Engineer: The starting design is an 87-residue minibinder: PPALTQEQLLDLEDLEMEIYDLAGDILENAAQRDAKIAQLEAIFNRIGEAAAERFKAFRRSYQEAGPKASGPKLFDQIFEIVKALAQ

Its target is an OmpR/PhoB-type domain-containing protein from Sodalis glossinidius: MQLIVLKKYIINDIIEFNADECVLVYIHTGDVTPLTLSTSRLLEYFVNSGGIILTRESLLENVWSKYGLTASGNNLNQYVSVLRRTLAGLGINNFIDTLPKVGFKLNPGVTITLPSDGEIAEHMPLVDHEKLSVVD

Folding the sequences together gives this model.
Amino acid sequence: MQLIVLKKYIINDIIEFNADECVLVYIHTGDVTPLTLSTSRLLEYFVNSGGIILTRESLLENVWSKYGLTASGNNLNQYVSVLRRTLAGLGINNFIDTLPKVGFKLNPGVTITLPSDGEIAEHMPLVDHEKLSVVD
Amino acid sequence: PPALTQEQLLDLEDLEMEIYDLAGDILENAAQRDAKIAQLEAIFNRIGEAAAERFKAFRRSYQEAGPKASGPKLFDQIFEIVKALAQ
Repeated sequence: MQLIVLKKYIINDIIEFNADECVLVYIHTGDVTPLTLSTSRLLEYFVNSGGIILTRESLLENVWSKYGLTASGNNLNQYVSVLRRTLAGLGINNFIDTLPKVGFKLNPGVTITLPSDGEIAEHMPLVDHEKLSVVD
Repeated sequence: PPALTQEQLLDLEDLEMEIYDLAGDILENAAQRDAKIAQLEAIFNRIGEAAAERFKAFRRSYQEAGPKASGPKLFDQIFEIVKALAQ
């Protein structure tokens, strides 16, 4: 029997993040905001961090390299910036603290909780690929 | 518009995290915008003339918008300046 772990998170009691579906759901309206695969993986890494400092190297490894993808440090800065922009539009301000030349961390004022039925999640075995570079 | 030199591109890379952090603060906190935009201007001036000229246009647009300034629009403008300079 395959163990299925639910990857759903509640952010500041207003947003449900479904990491497997790559979506944010505004809880009060049910409005859905889609994320790219890399943005979803980036957010997942942050919400599971417990607020520790995530170095630039650990972010590149855990969001891109372990999935066979490549990203530069500039790509990382852009992805973090876009994530911050997306969350602010949904009412989540100050999600990430920046530590110049070191990395990033989850702001300690952000609340991450699990849904009450989130102990078992359906795991999708399919691997989605996301292009990290944009052709000029 | 003039391009950055190789040395200036390295400076931009080193300061990019700070630039995006300031852009996020400008997006999220209207009360701090003037101060954060001034800090951002100082960074672009430090990088070089091409960066400073692109930011000068942004600053004029911000001043013209006045109380109608939009945090999301300001963020998007700063984001696009950095992308254009890094090309």

How does the binder sit?

Analyst: Its first and fourth helices lie against a target helix, with acidic side chains meeting the target's Arg84 and Arg85. All structures and outcomes here are computed, not measured.

Engineer: Take the binder changes Met17 to Glu, Tyr20 to Ser and Leu27 to Asp. The originals touch target Phe104, Gln78 and Ala88, respectively. Is the predicted complex more or less stable?

Analyst: Less stable, with no reliable pose. Losing so much nonpolar packing probably hurts.

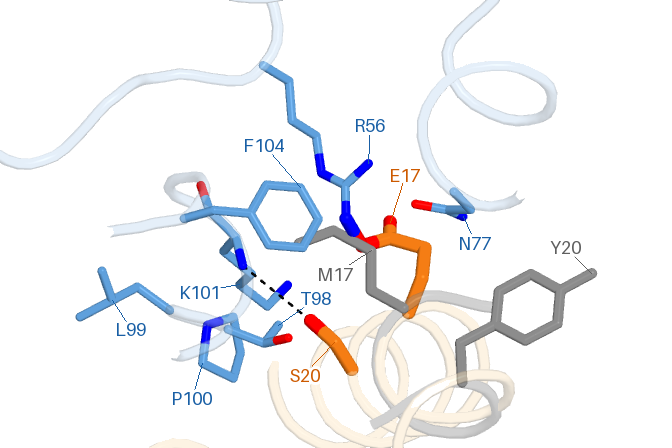
Met17 to Glu and Tyr20 to Ser near target Asn77 and Phe104, with old side chains gray, new ones orange and target residues blue. In every panel, a dashed line is a polar contact in that particular model; the description keeps to bonds found in a majority of the models.

Engineer: Leu27 also touches target Arg85, and Glu28 pairs with target Arg84. Do Leu27 to Trp and Glu28 to His tighten or loosen the modelled complex?

Analyst: They loosen it, leaving placement uncertain. Added bulk or the lost charge could be responsible.

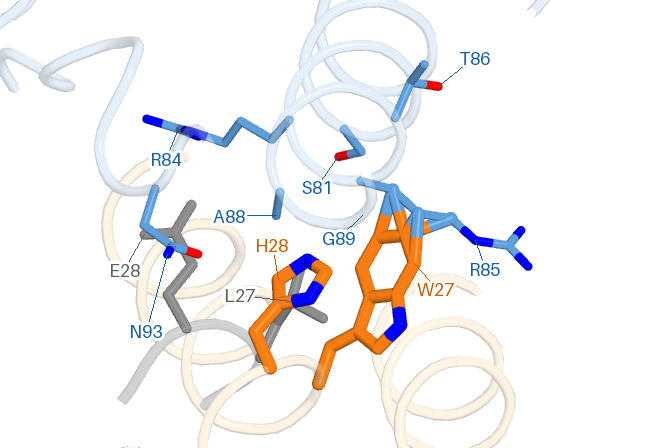
Leu27 to Trp and Glu28 to His near target Arg84, Arg85 and Ala88.

Engineer: Glu13 grazes target Asn74, and Phe79 rests on target Gln78 and Val82. Do Glu13 to Asn, Glu28 to Ile and Phe79 to Leu give a stronger predicted partner?

Analyst: No, a weaker one, without a settled pose. Two acids and an aromatic ring disappear together, obscuring the cause.

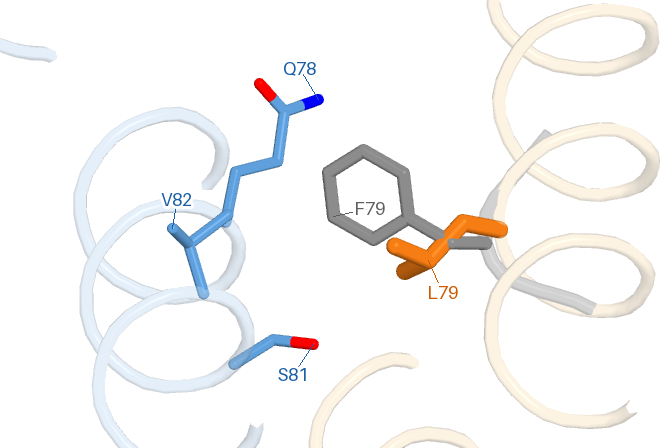
Phe79 to Leu, overlaid on the earlier pose, near target Gln78 and Val82.

Engineer: Asp21 also pairs with target Arg84. With Asp21 to Asn, Leu27 to Ile and Glu28 to Lys, does predicted stability rise or fall?

Analyst: It falls, and no clear pose emerges. Arg84 loses both acidic partners and may repel the lysine.

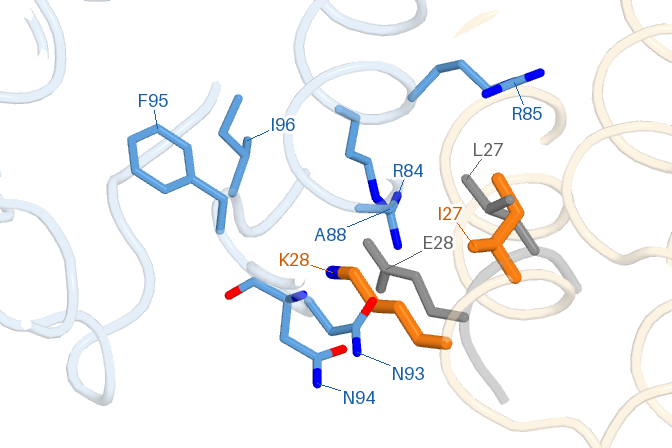
Leu27 to Ile and Glu28 to Lys, overlaid on the earlier pose, near target Arg84 and Ala88.

Engineer: Met17 nestles against target Thr98 and Phe104, and Phe75 against target Ser81 and Arg85. Do Met17 to Asp and Phe75 to Leu tighten the modelled complex?

Analyst: They loosen it. The pose is unresolved, but burying a charge in methionine's place is plausibly costly.

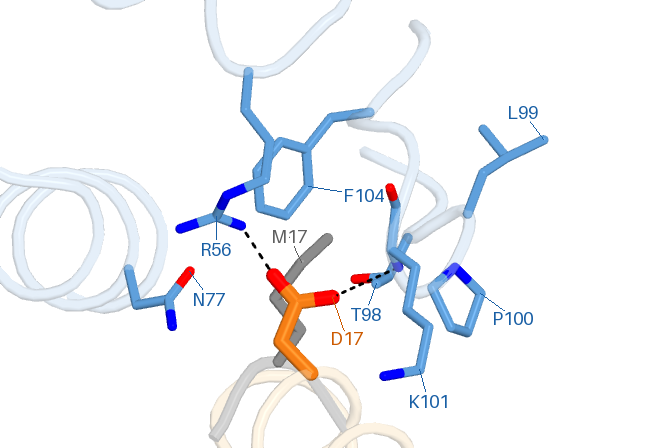
Met17 to Asp near target Arg56, Thr98 and Phe104.

Engineer: Glu16 hydrogen-bonds to target Asn77. Should we expect a stronger partner from Glu16 to Thr with Met17 to Val?

Analyst: No, a weaker one, with no dependable placement. These short, branched residues may lack reach and suit the helix poorly.

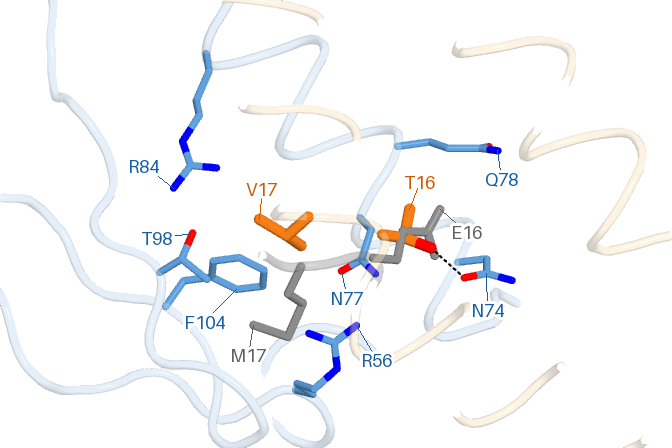
Glu16 to Thr and Met17 to Val near target Asn77 and Phe104.

Engineer: What about Leu27 to Glu with Glu49 to Pro? Leu27 touches target Arg85 and Ala88, while Glu49, in the third helix, has no steady contact. More or less stable?

Analyst: More stable in the prediction, making this candidate the current lead. Neither new residue holds a target contact, but the pose shifts: binder Asp11 pairs with target Lys101 and binder Glu13 bonds to target Asn74's backbone, while binder Tyr20 loses some packing. Contacts at the changed positions don't explain the gain.

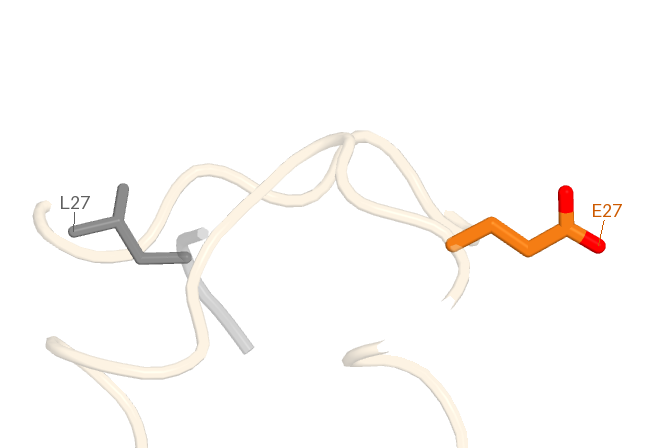
Leu27 to Glu, with the old binder overlaid on the new pose and no target residue close enough to draw.

Engineer: Glu13 now lies against target Gly73 and Asn74, and Gly24 has no lasting contact. Do Glu13 to Trp and Gly24 to Ile tighten or loosen the modelled complex?

Analyst: They tighten it greatly, and both carry forward. The pose shifts again, with Trp13 covering target Arg56, Gly73 and Asn74, and Ile24 meeting target Arg84 and Arg85. Arginine offers packing surface as well as charge, which both changes may exploit.

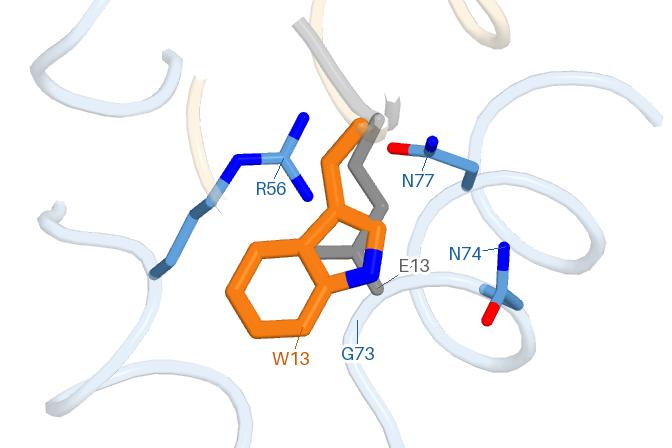
Glu13 to Trp near target Arg56, Gly73 and Asn74.

Engineer: In this lead, Met17 touches target Asn77, Val80 and Phe104, and Glu27 pairs with target Arg85. Do Met17 to Gly, Ile24 to Ser and Glu27 to Leu make a stronger predicted partner?

Analyst: No, a far weaker one, lacking a clear pose. Removing two packing side chains and a salt bridge likely explains it.

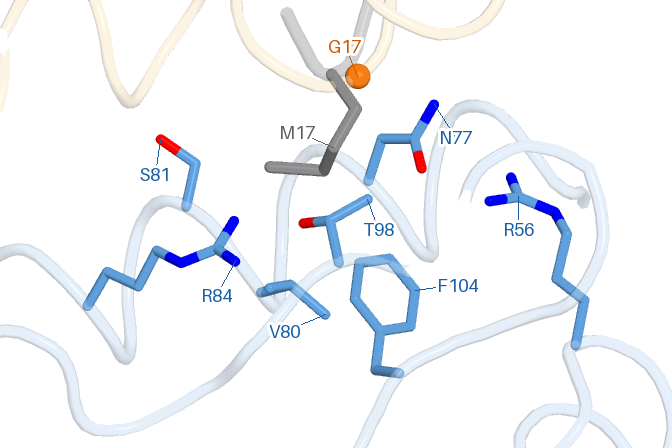
Met17 to Gly near target Asn77, Val80 and Phe104.

Engineer: Phe79 still sits on target Gl78 and Val82. Would Met17 to Tyr with Phe79 to Tyr be more or less stable?

Analyst: Far less stable, by prediction. In a different pose, Tyr17 touches only target Asn77, and Tyr79 moves to target Pro100. Perhaps the ring at 17 or the hydroxyl at 79 doesn't fit the previous arrangement.

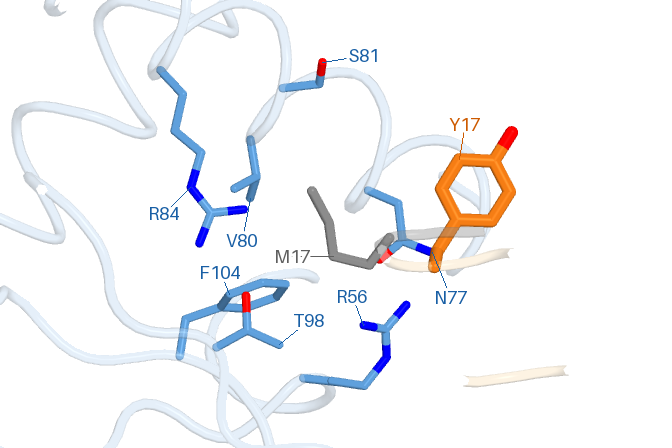
Met17 to Tyr with target Asn77, Val80 and Phe104.

Engineer: Trp13, Ile24 and Glu27 all touch target arginines. How does the modelled complex respond to Trp13 to Glu, Ile24 to Ser and Glu27 to Leu?

Analyst: It loosens sharply, with no trustworthy pose, probably through lost packing and charge pairing.

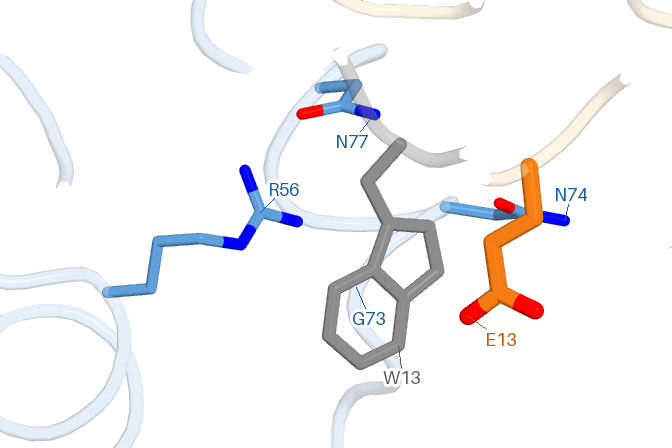
Trp13 to Glu near target Arg56 and Asn74.

Engineer: Leu10 touches target Lys101, Glu16 bonds to target Asn74 and Asn77, and Phe75 meets target Ser81. Do Leu10 to Gln, Glu16 to Leu and Phe75 to Tyr give a stronger predicted partner?

Analyst: No, a much weaker one, of uncertain placement. Lost packing or hydrogen bonds could contribute, but no change is isolated.

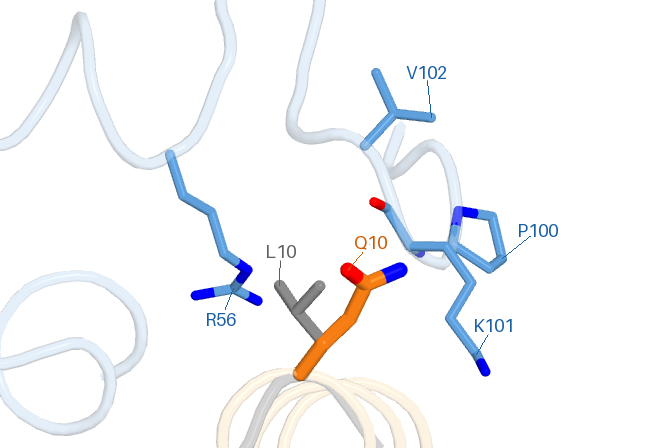
Leu10 to Gln, overlaid on the earlier pose, near target Pro100 and Lys101.

Engineer: Trp13 and Met17 both contact target Asn77. What happens to computed stability with Trp13 to Asp and Met17 to Tyr?

Analyst: It drops steeply, leaving the pose undefined. Aspartate probably can't replace tryptophan's broad surface, and tyrosine may fit poorly.

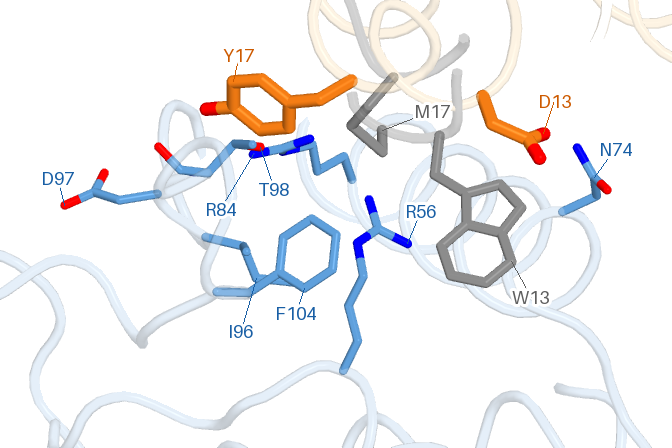
Trp13 to Asp and Met17 to Tyr, overlaid on the earlier pose, near target Arg56 and Phe104.

Engineer: Glu28 now only brushes target Ala88, while binder Arg33 and Ala86 make no steady contact. Do Glu28 to Gln, Arg33 to Ala and Ala86 to Met tighten or loosen the modelled complex?

Analyst: They tighten it, and all three join the current lead. Gln28 settles against Ala88 and Met86 grazes target Asn74, though binder Glu16 loses its hydrogen bond there. Extra packing at the edges may help, but the credit can't be divided.

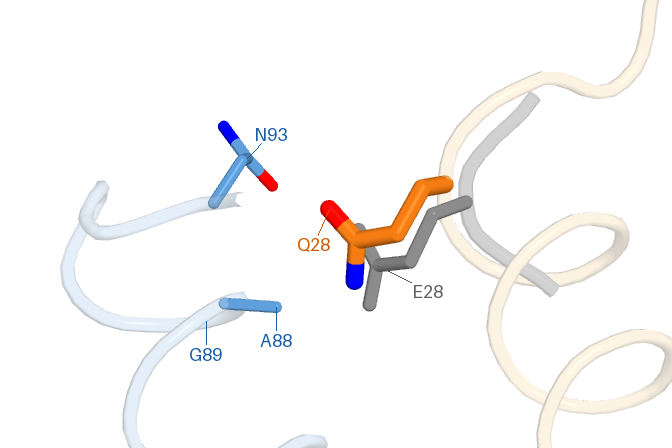
Glu28 to Gln near target Ala88 and Asn93.

Engineer: Consider Met17 to Pro, Gln28 to Glu and Phe79 to Tyr, at positions touching target Val80, Ala88 and Val82. A stronger predicted partner?

Analyst: No, a far weaker one, with no convincing pose. Proline may disrupt the first helix, although the other changes could contribute.

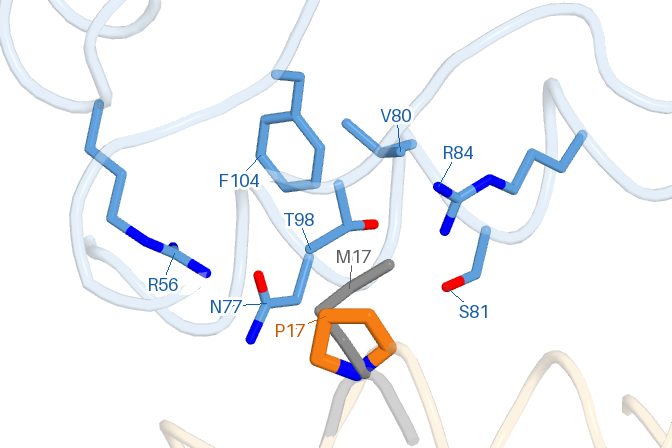
Met17 to Pro, overlaid on the earlier pose, near target Val80 and Phe104.

Engineer: Asp11 pairs with target Lys101, while Phe75 and Asp76 engage target Arg85. Is the predicted complex more or less stable with Asp11 to Phe, Phe75 to Leu and Asp76 to Glu?

Analyst: Much less stable, and its geometry is unclear. Losing a salt bridge and a ring may matter, as may the longer acid.

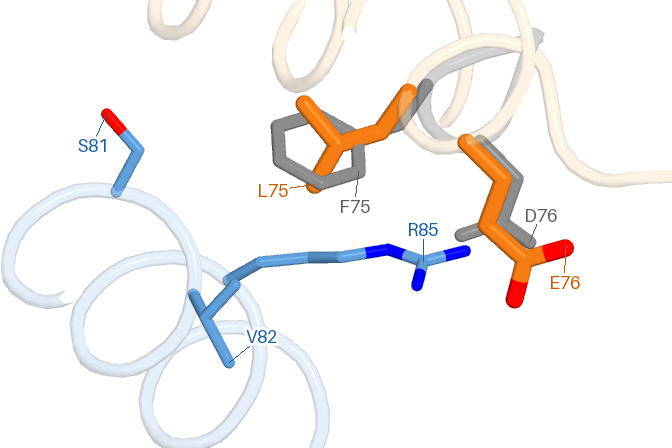
Phe75 to Leu and Asp76 to Glu, overlaid on the earlier pose, near target Ser81 and Arg85.

Engineer: Leu10 touches target Lys101, and Ile24 leans on target Arg85, which the binder's loop residue Lys73 just reaches. Do Leu10 to Lys, Ile24 to Thr and Lys73 to Ala tighten the modelled complex?

Analyst: They loosen it greatly, with no reliable placement. Lys10 may repel Lys101, and threonine offers less nonpolar surface.

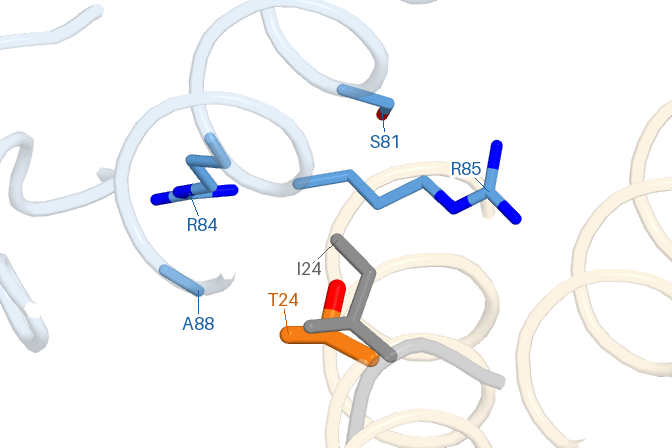
Ile24 to Thr, overlaid on the earlier pose, near target Arg84 and Arg85.

Engineer: Phe75 lies against target Ser81 and Arg85. Does Phe75 to Tyr alone give a stronger predicted partner?

Analyst: Yes, and it is kept. Tyr75 stays against Arg85 and hydrogen-bonds to Ser81, the likely source of the gain. That suggests the earlier candidate containing it suffered from its changes at 10 or 16.

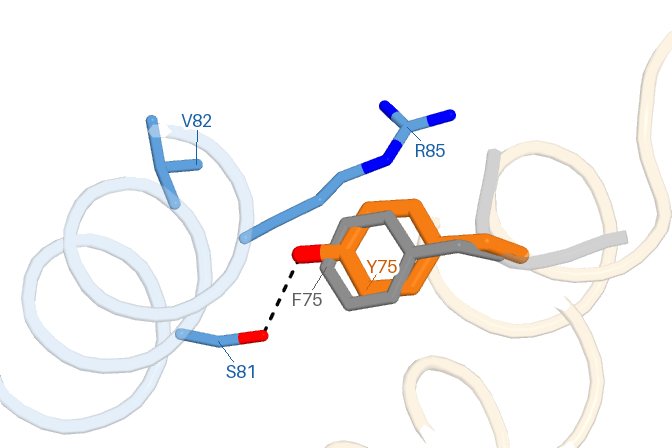
Phe75 to Tyr near target Ser81, Val82 and Arg85.

Engineer: Which design is best overall?

Analyst: The current lead, predicted to be far better than the start. It carries Trp13, Ile24, Glu27, Gln28, Ala33, Pro49, Tyr75 and Met86: PPALTQEQLLDLWDLEMEIYDLAIDIEQNAAQADAKIAQLEAIFNRIGPAAAERFKAFRRSYQEAGPKASGPKLYDQIFEIVKALMQ

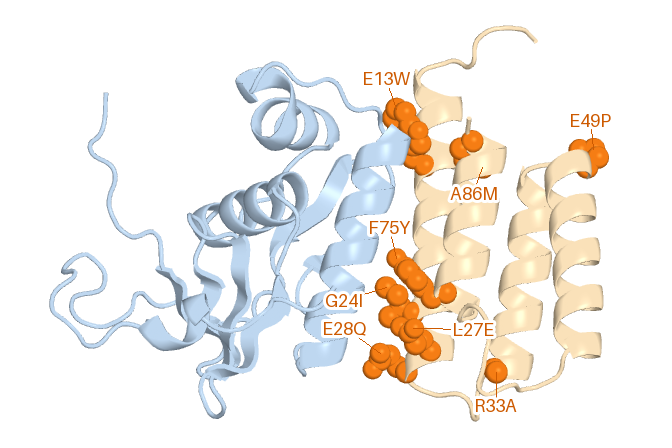
The final complex, target pale blue and binder pale orange, with side chains that differ from the start as orange spheres.

Engineer: What does this target want from a binder?

Analyst: The predictions favor packing along the binder's first helix: a broad aromatic at 13, flexible methionine at 17, tyrosine at 20 and a branched hydrophobe at 24. On the fourth helix, they favor tyrosine at 75 for target Ser81 and phenylalanine at 79 for target Gln78 and Val82. Binder acids surround this patch, with 7 and 11 meeting target Lys101, 21 meeting target Arg84, and 27 and 76 meeting target Arg85.

They disfavor replacing Met17, putting small polar residues at 13 or 24, and placing lysine near the target's positive charges. Those warnings are inferences, since each comes from candidates with several changes.